A minibinder against an ABM domain-containing protein

The starting design was an 88-residue helical minibinder that sat against its target, an ABM domain-containing protein, mainly through its first helix. All structures and outcomes described here were computed, and none was tested at the bench.

Target sequence: MIAVIMHFRTKPDKTERFVELATQLQADVRANEPDTLHFQILRSPEDPNVFAFYETFRDRAAQKAHAQMPYHVAMSDEGWSCIDGDVDIRSFDLLGEPHVKGVHA

Starting binder: GAPVLSKAELEEVRTLLNQLAAEPAIDERQREQISEALRIVREGIEAGGSTGAATQEILEIVEALRASVEPDAIRRDLFERAFAILRQ

This is the structural model for those sequences.
């Protein structure tokens, strides 16, 4: 199982639009991608324009399928246009089984 | 020779390089190559444009990256858009 951490900054005038795009992508991933085990947009408590994606996939095939989803491709160019500067992207193997305690409504 | 790029052209190249680095087919070694290209782009942006020599270095990195990936492993438009700028 693979984890990917993306860390980046948004252009200040694009941050609200980026949040809209990212939260919609998060909802679509959760609804449509059973092999994308976690997909979460994160926001810095110190800088409202600093974000990370926390992503985990069953394997490389799941990661590739995620990248090719129509809703992801459709928002991609606009999403990337919101980013300011370089993106830091790091990949990891999970040590042991993933575990998330349920968040119940 | 490789063209002198404006700050705006370098910013577009940076966006394309960020997208390439996020592609699942890109491994850690290839991401390090992209990081080197991003460093050169950042220096050009800070200087208000690239030299032809700097553009050539970026182009060589992107060409080597393209050669190292399977033809259909990555969106072809990412490389084509990058080359349209770097080879103008």
């Amino acid at each position: 199982m693979i984890a990917v951490i993306m860390h980046f900054r948004t252009k200040p005038d694009k941050t609200e639009r980026f949040v809209e795009l990212a939260t919609q992508l998060q909802a679509d991933v959760r609804a449509n991608e059973p092999d994308t085990l976690h997909f979460q947009i994160l926001r810095s408590p110190e800088d409202p324009n600093v974000f990370a994606f926390y992503e985990t996939f069953r394997d490389r095939a799941a990661q590739k399928a995620h990248a090719q989803m129509p809703y992801h491709v459709a928002m991609s160019d606009e999403g990337w246009s919101c980013i300011d500067g370089d993106v830091d992207i790091r990949s990891f193997d999970l040590l042991g089984e993933p575990h998330v305690k349920g968040v119940h409504a | 020779g490789a063209p002198v790029l404006s700050k705006a052209e370098l910013e577009e190249v940076r966006t394309l390089l960020n997208q390439l680095a996020a592609e699942p087919a890109i491994d850690e070694r290839q991401r390090e190559q992209i990081s080197e290209a991003l460093r050169i782009v950042r220096e050009g942006i800070e200087a208000g444009g690239s030299t032809g020599a700097a553009t050539q270095e970026i182009l060589e990195i992107v060409e080597a990256l393209r050669a190292s990936v399977e033809p259909d492993a990555i969106r072809r438009d990412l490389f084509e858009r990058a080359f349209a700028i770097l080879r103008q």

On binder helix 1, Thr15, Asn18, Gln19 and Ala22 gathered around target Trp80, while Arg14 and Asn18 met an acidic target loop running from Asp84 to Val87. Binder Pro24, in the loop after helix 1, rested on a target helix. From binder helix 2, Arg31 touched target Ile89, and Leu38 and Arg42 met target Asp86. Arg75 and Arg81 of binder helix 4 formed salt bridges with target Asp77. All mutations were made in the binder.

Mutating arginine 31 to tryptophan put the design far behind the start in the prediction. The arginine had lain against Ile89 on a target strand. The mutant could not be placed reliably, so its contacts offered no explanation.

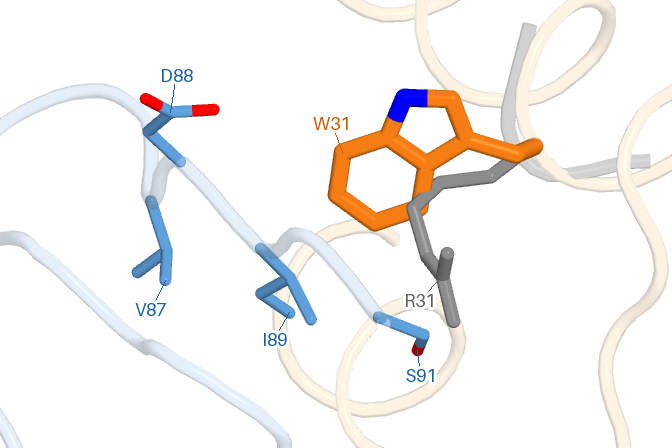
Arginine 31 to tryptophan, overlaid on the earlier pose near target Val87, Asp88, Ile89 and Ser91, with the old side chain gray, the new one orange and target residues blue. Here and below, any dashes link polar atoms that lie close in one sampled model; the text counts only contacts that most of the models share.

Leucine 38 to arginine came out ahead in the prediction and became the running best. Like leucine, arginine lay against target Asp86, but it also hydrogen-bonded to the backbone of target Val87. A positively charged hydrogen-bond donor probably suited this acidic loop. Elsewhere, binder Ile74 gained contact with target Gln68, and binder Arg31 left target Ile89.

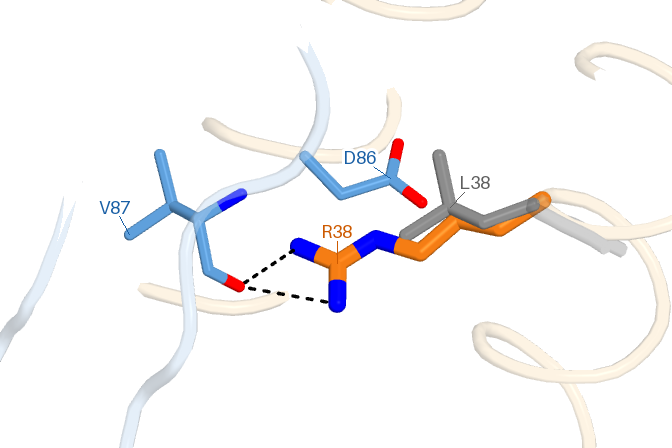
Leucine 38 to arginine, with target Asp86 and Val87.

Arginine 14 to serine was expected to hurt greatly. Arginine had rested on target Gly85, whereas the short serine only grazed Gly85 and Asp86, and the binder shifted on the target.

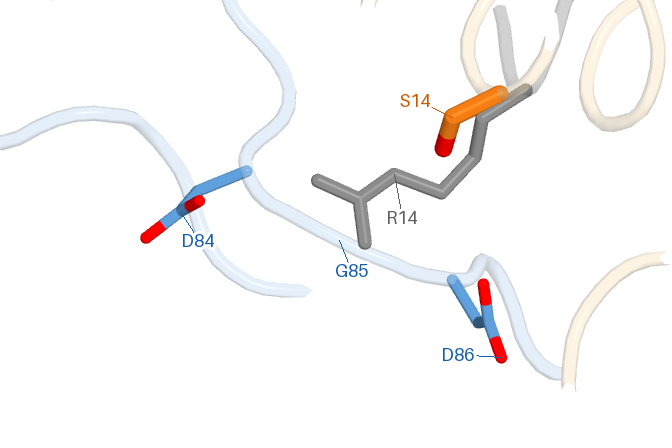
Arginine 14 to serine, with target Asp84, Gly85 and Asp86.

Arginine 14 to asparagine also fell far behind the running best in the prediction. A hydrogen bond to the backbone of target Gly85 replaced the packing there. Both mutants suggested that length and positive charge mattered beside the acidic loop.

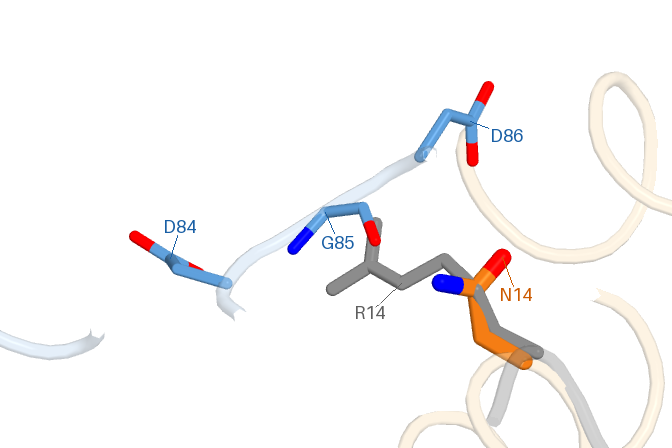
Arginine 14 to asparagine, with target Asp84, Gly85 and Asp86.

Alanine 22 to leucine, combined with arginine 38 to lysine, came out far behind in the prediction. Leu22 kept alanine's contact with target Trp80 and also reached target Met6 and Ile89. Lys38 still bonded to the backbone of target Val87, but neither it nor binder Asn18 now lay against target Asp86. The setback could not be assigned to either mutation alone.

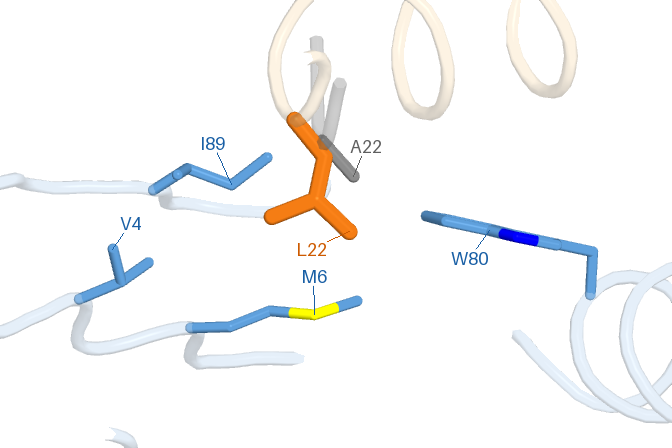
Alanine 22 to leucine, with target Val4, Met6, Trp80 and Ile89.

Together, glutamine 19 to arginine and glutamine 56 to arginine were expected to help, and both joined the running best. Arg19 preserved glutamine's packing against target Trp80 and added a salt bridge to target Asp77. Position 56, on binder helix 3, made no lasting target contact before or after, so Arg19 seemed the likelier contributor, though this mutant did not separate them.

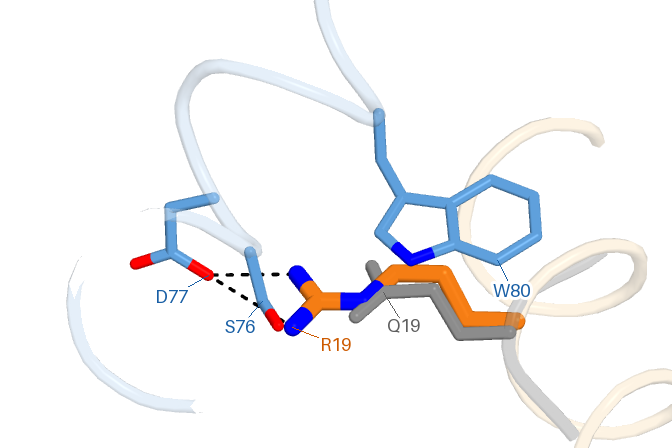
Glutamine 19 to arginine, with target Ser76, Asp77 and Trp80.

With arginine 19 changed to phenylalanine, the design dropped far behind in the prediction. The ring lay against target Ser76 and Trp80 but could not form the salt bridge to Asp77. Aromatic packing was apparently a poor substitute for the charge pair.

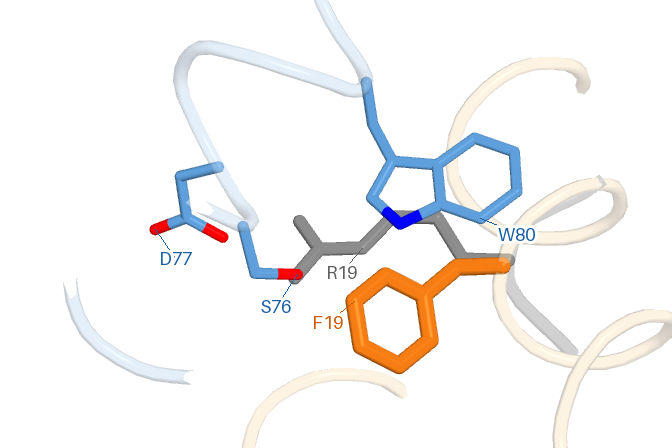
Arginine 19 to phenylalanine, with target Ser76, Asp77 and Trp80.

The pairing of asparagine 18 to isoleucine with alanine 21 to tyrosine was expected to hurt badly. Tyr21 settled against target Ile89, which alanine had only brushed. Ile18 still touched target Trp80 and Val87 but lacked asparagine's hydrogen bonds to the backbone of Gly85 and Val87, and binder Thr15 and Ala22 came away from Trp80. Either the missing bonds or the added bulk could have been responsible.

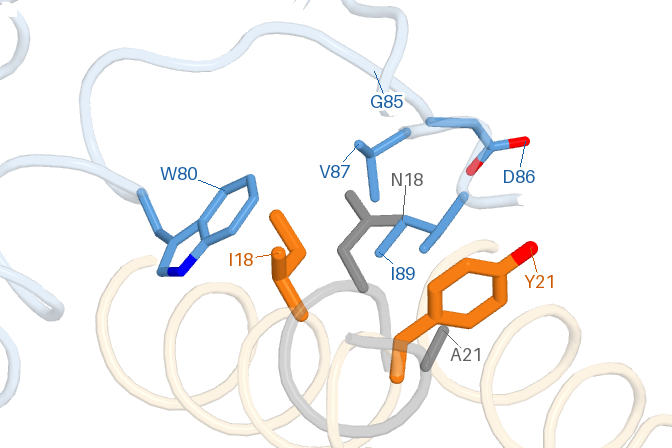
Asparagine 18 to isoleucine and alanine 21 to tyrosine, with target Trp80, Gly85, Asp86, Val87 and Ile89.

Alanine 25 to aspartate moved ahead in the prediction and was carried forward. The alanine, in the binder loop after helix 1, had no stable partner on the target. Aspartate brought a negative charge to a basic patch, forming salt bridges with target Arg60 and Lys64.

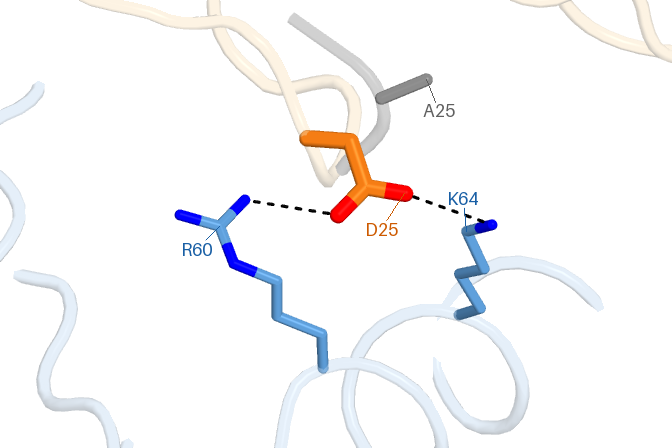
Alanine 25 to aspartate, with target Arg60 and Lys64.

The prediction placed arginine 19 to tyrosine far behind the new running best. Tyrosine stayed against target Trp80 and hydrogen-bonded to target Ser76, which seemingly did not make up for the lost salt bridge to Asp77. Binder Asp25 also lost its bridge to target Arg60.

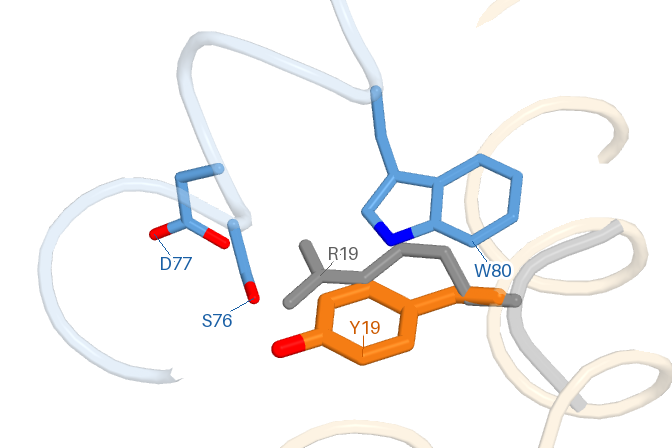
Arginine 19 to tyrosine, with target Ser76, Asp77 and Trp80.

Aspartate 25 to glycine came out about level in the prediction, and aspartate was kept. Glycine gave up both salt bridges and only skimmed target Gln63, so those bridges alone did not explain aspartate's advantage over alanine. Perhaps aspartate and glycine, both common in turns, each suited the shape of the binder loop.

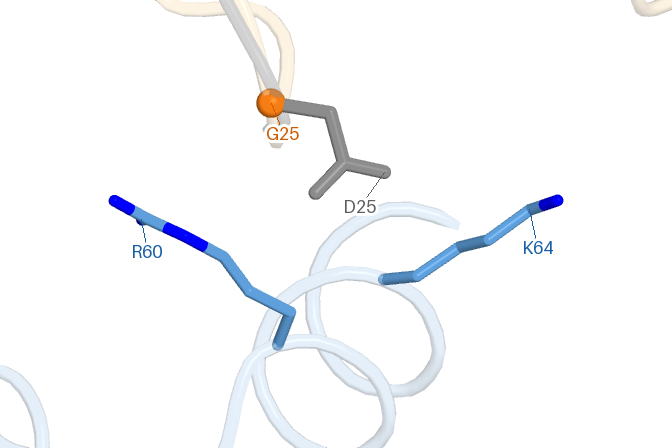
Aspartate 25 to glycine, with target Arg60 and Lys64.

Threonine 15 to valine with arginine 19 to leucine was expected to hurt considerably. Both positions still touched target Trp80, but leucine had no link to target Asp77. That fitted the other losses at position 19, although a cost from valine could not be excluded.

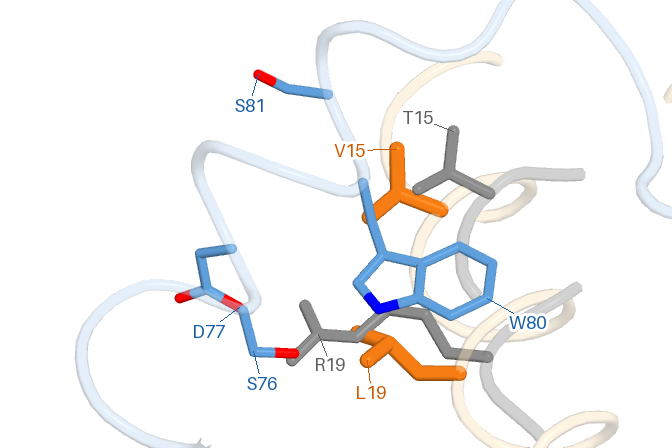
Threonine 15 to valine and arginine 19 to leucine, with target Ser76, Asp77, Trp80 and Ser81.

Returning arginine 19 to glutamine left the design behind in the prediction. Contact with target Trp80 survived, but the salt bridge to target Asp77 went, as did the one from binder Asp25 to target Arg60. Because binder Arg56 remained, this mutant indicated that Arg19 contributed in its own right.

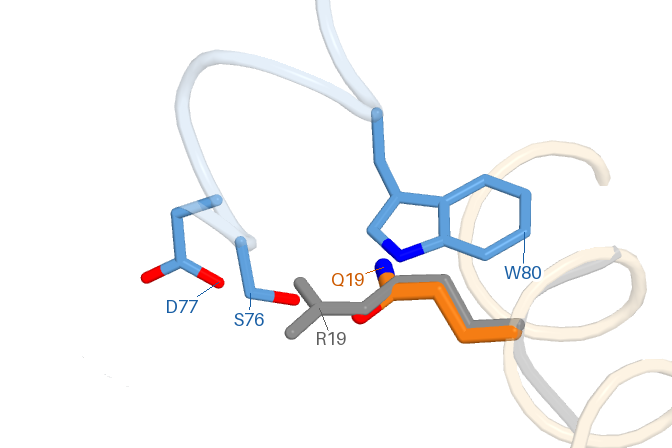
Arginine 19 to glutamine, with target Ser76, Asp77 and Trp80.

Arginine 31 to tryptophan, now made in the running best, was expected to change little and was not kept. By this stage the arginine only brushed target Ile89 and Ser91, and tryptophan lay against Ile89 without evident benefit. The same mutation had been very costly in the starting design, so the intervening changes may have made the interface more tolerant.

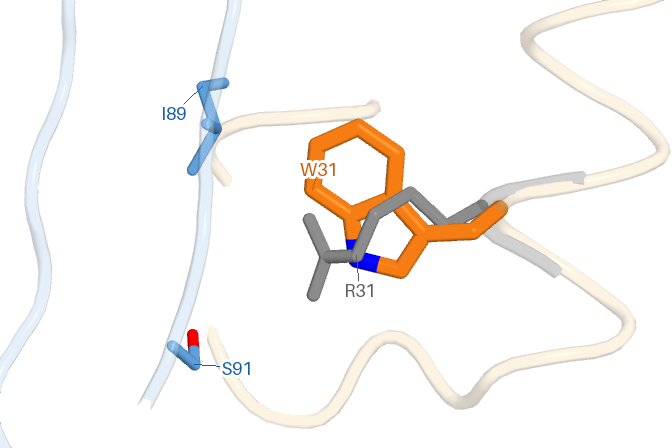
Arginine 31 to tryptophan, with target Ile89 and Ser91.

Arginine 38 to methionine came out behind in the prediction. Like the original leucine, methionine touched target Asp86 without bonding to the backbone of Val87. This supported the idea that the site favored arginine's charged, hydrogen-bonding tip over packing alone.

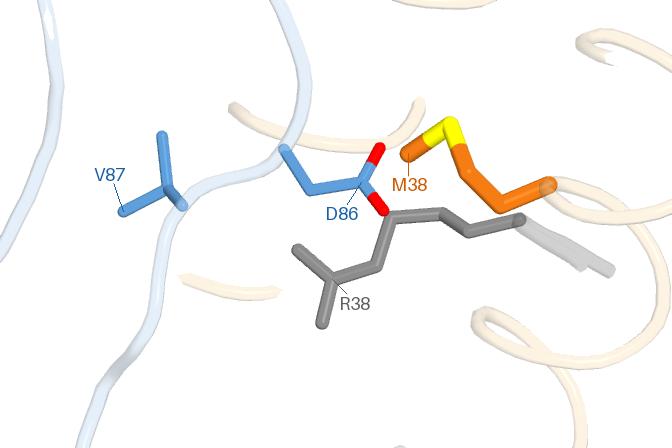
Arginine 38 to methionine, with target Asp86 and Val87.

Changing asparagine 18 to tyrosine and alanine 22 to isoleucine was expected to hurt. Tyr18 kept the backbone bond to target Val87 but exchanged the one to Gly85 for a bond to Asp86. Ile22 touched target Ile89 instead of Trp80. Binder Pro24, Asp25 and Arg38 also lost contacts, suggesting that one or both larger side chains disturbed the surrounding fit.

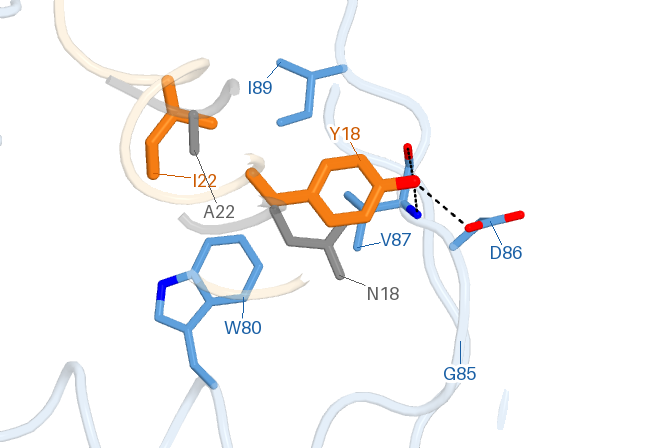
Asparagine 18 to tyrosine and alanine 22 to isoleucine, with target Trp80, Gly85, Asp86, Val87 and Ile89.

Proline 24 to leucine landed far behind in the prediction. Proline had nestled against target Gln63, Lys64 and Ala67, whereas leucine found no consistent contact, and binder Arg38 lost its packing against target Asp86. The rigid proline ring probably held the binder loop in a shape that fitted the target helix.

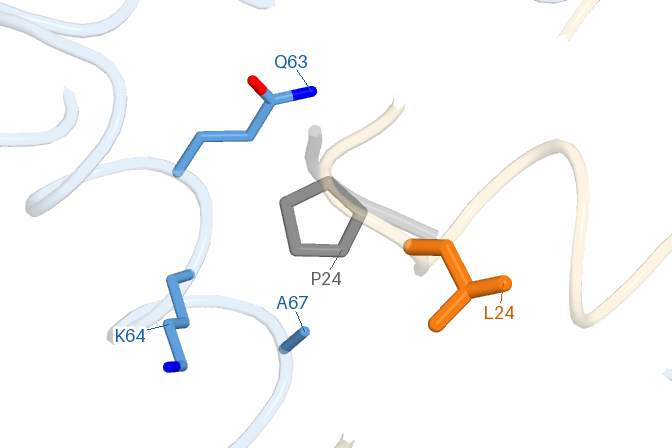
Proline 24 to leucine, with target Gln63, Lys64 and Ala67.

The best design overall carried leucine 38 to arginine, glutamine 19 to arginine, glutamine 56 to arginine and alanine 25 to aspartate. It came out far ahead of the start in the prediction, with a confidently modelled interface.

Final binder: GAPVLSKAELEEVRTLLNRLAAEPDIDERQREQISEARRIVREGIEAGGSTGAATREILEIVEALRASVEPDAIRRDLFERAFAILRQ

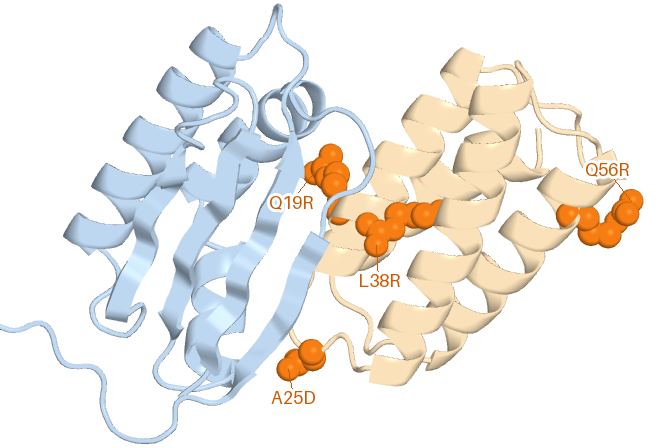
The final complex, with the target pale blue, the binder pale orange and side chains that differ from the start as orange spheres.

The predictions favored a binder that surrounded target Trp80 and met the nearby acidic residues with arginines. Binder Arg19 both lay against Trp80 and paired with target Asp77, while binder Arg38 touched target Asp86 and bonded to the backbone of Val87. Binder Arg14 rested on target Gly85 and, in the final design, bridged to Asp84. Binder Arg42 and Arg81 supplied further salt bridges but were never varied. Proline was preferred at binder position 24, and aspartate or glycine at 25. Asparagine at 18 and a small residue at 22 also appeared favored, though only double mutants tested them. The changes to avoid were uncharged replacements at binder positions 14, 19 and 38, loss of the loop proline, and extra hydrophobic bulk gained at the expense of polar contacts.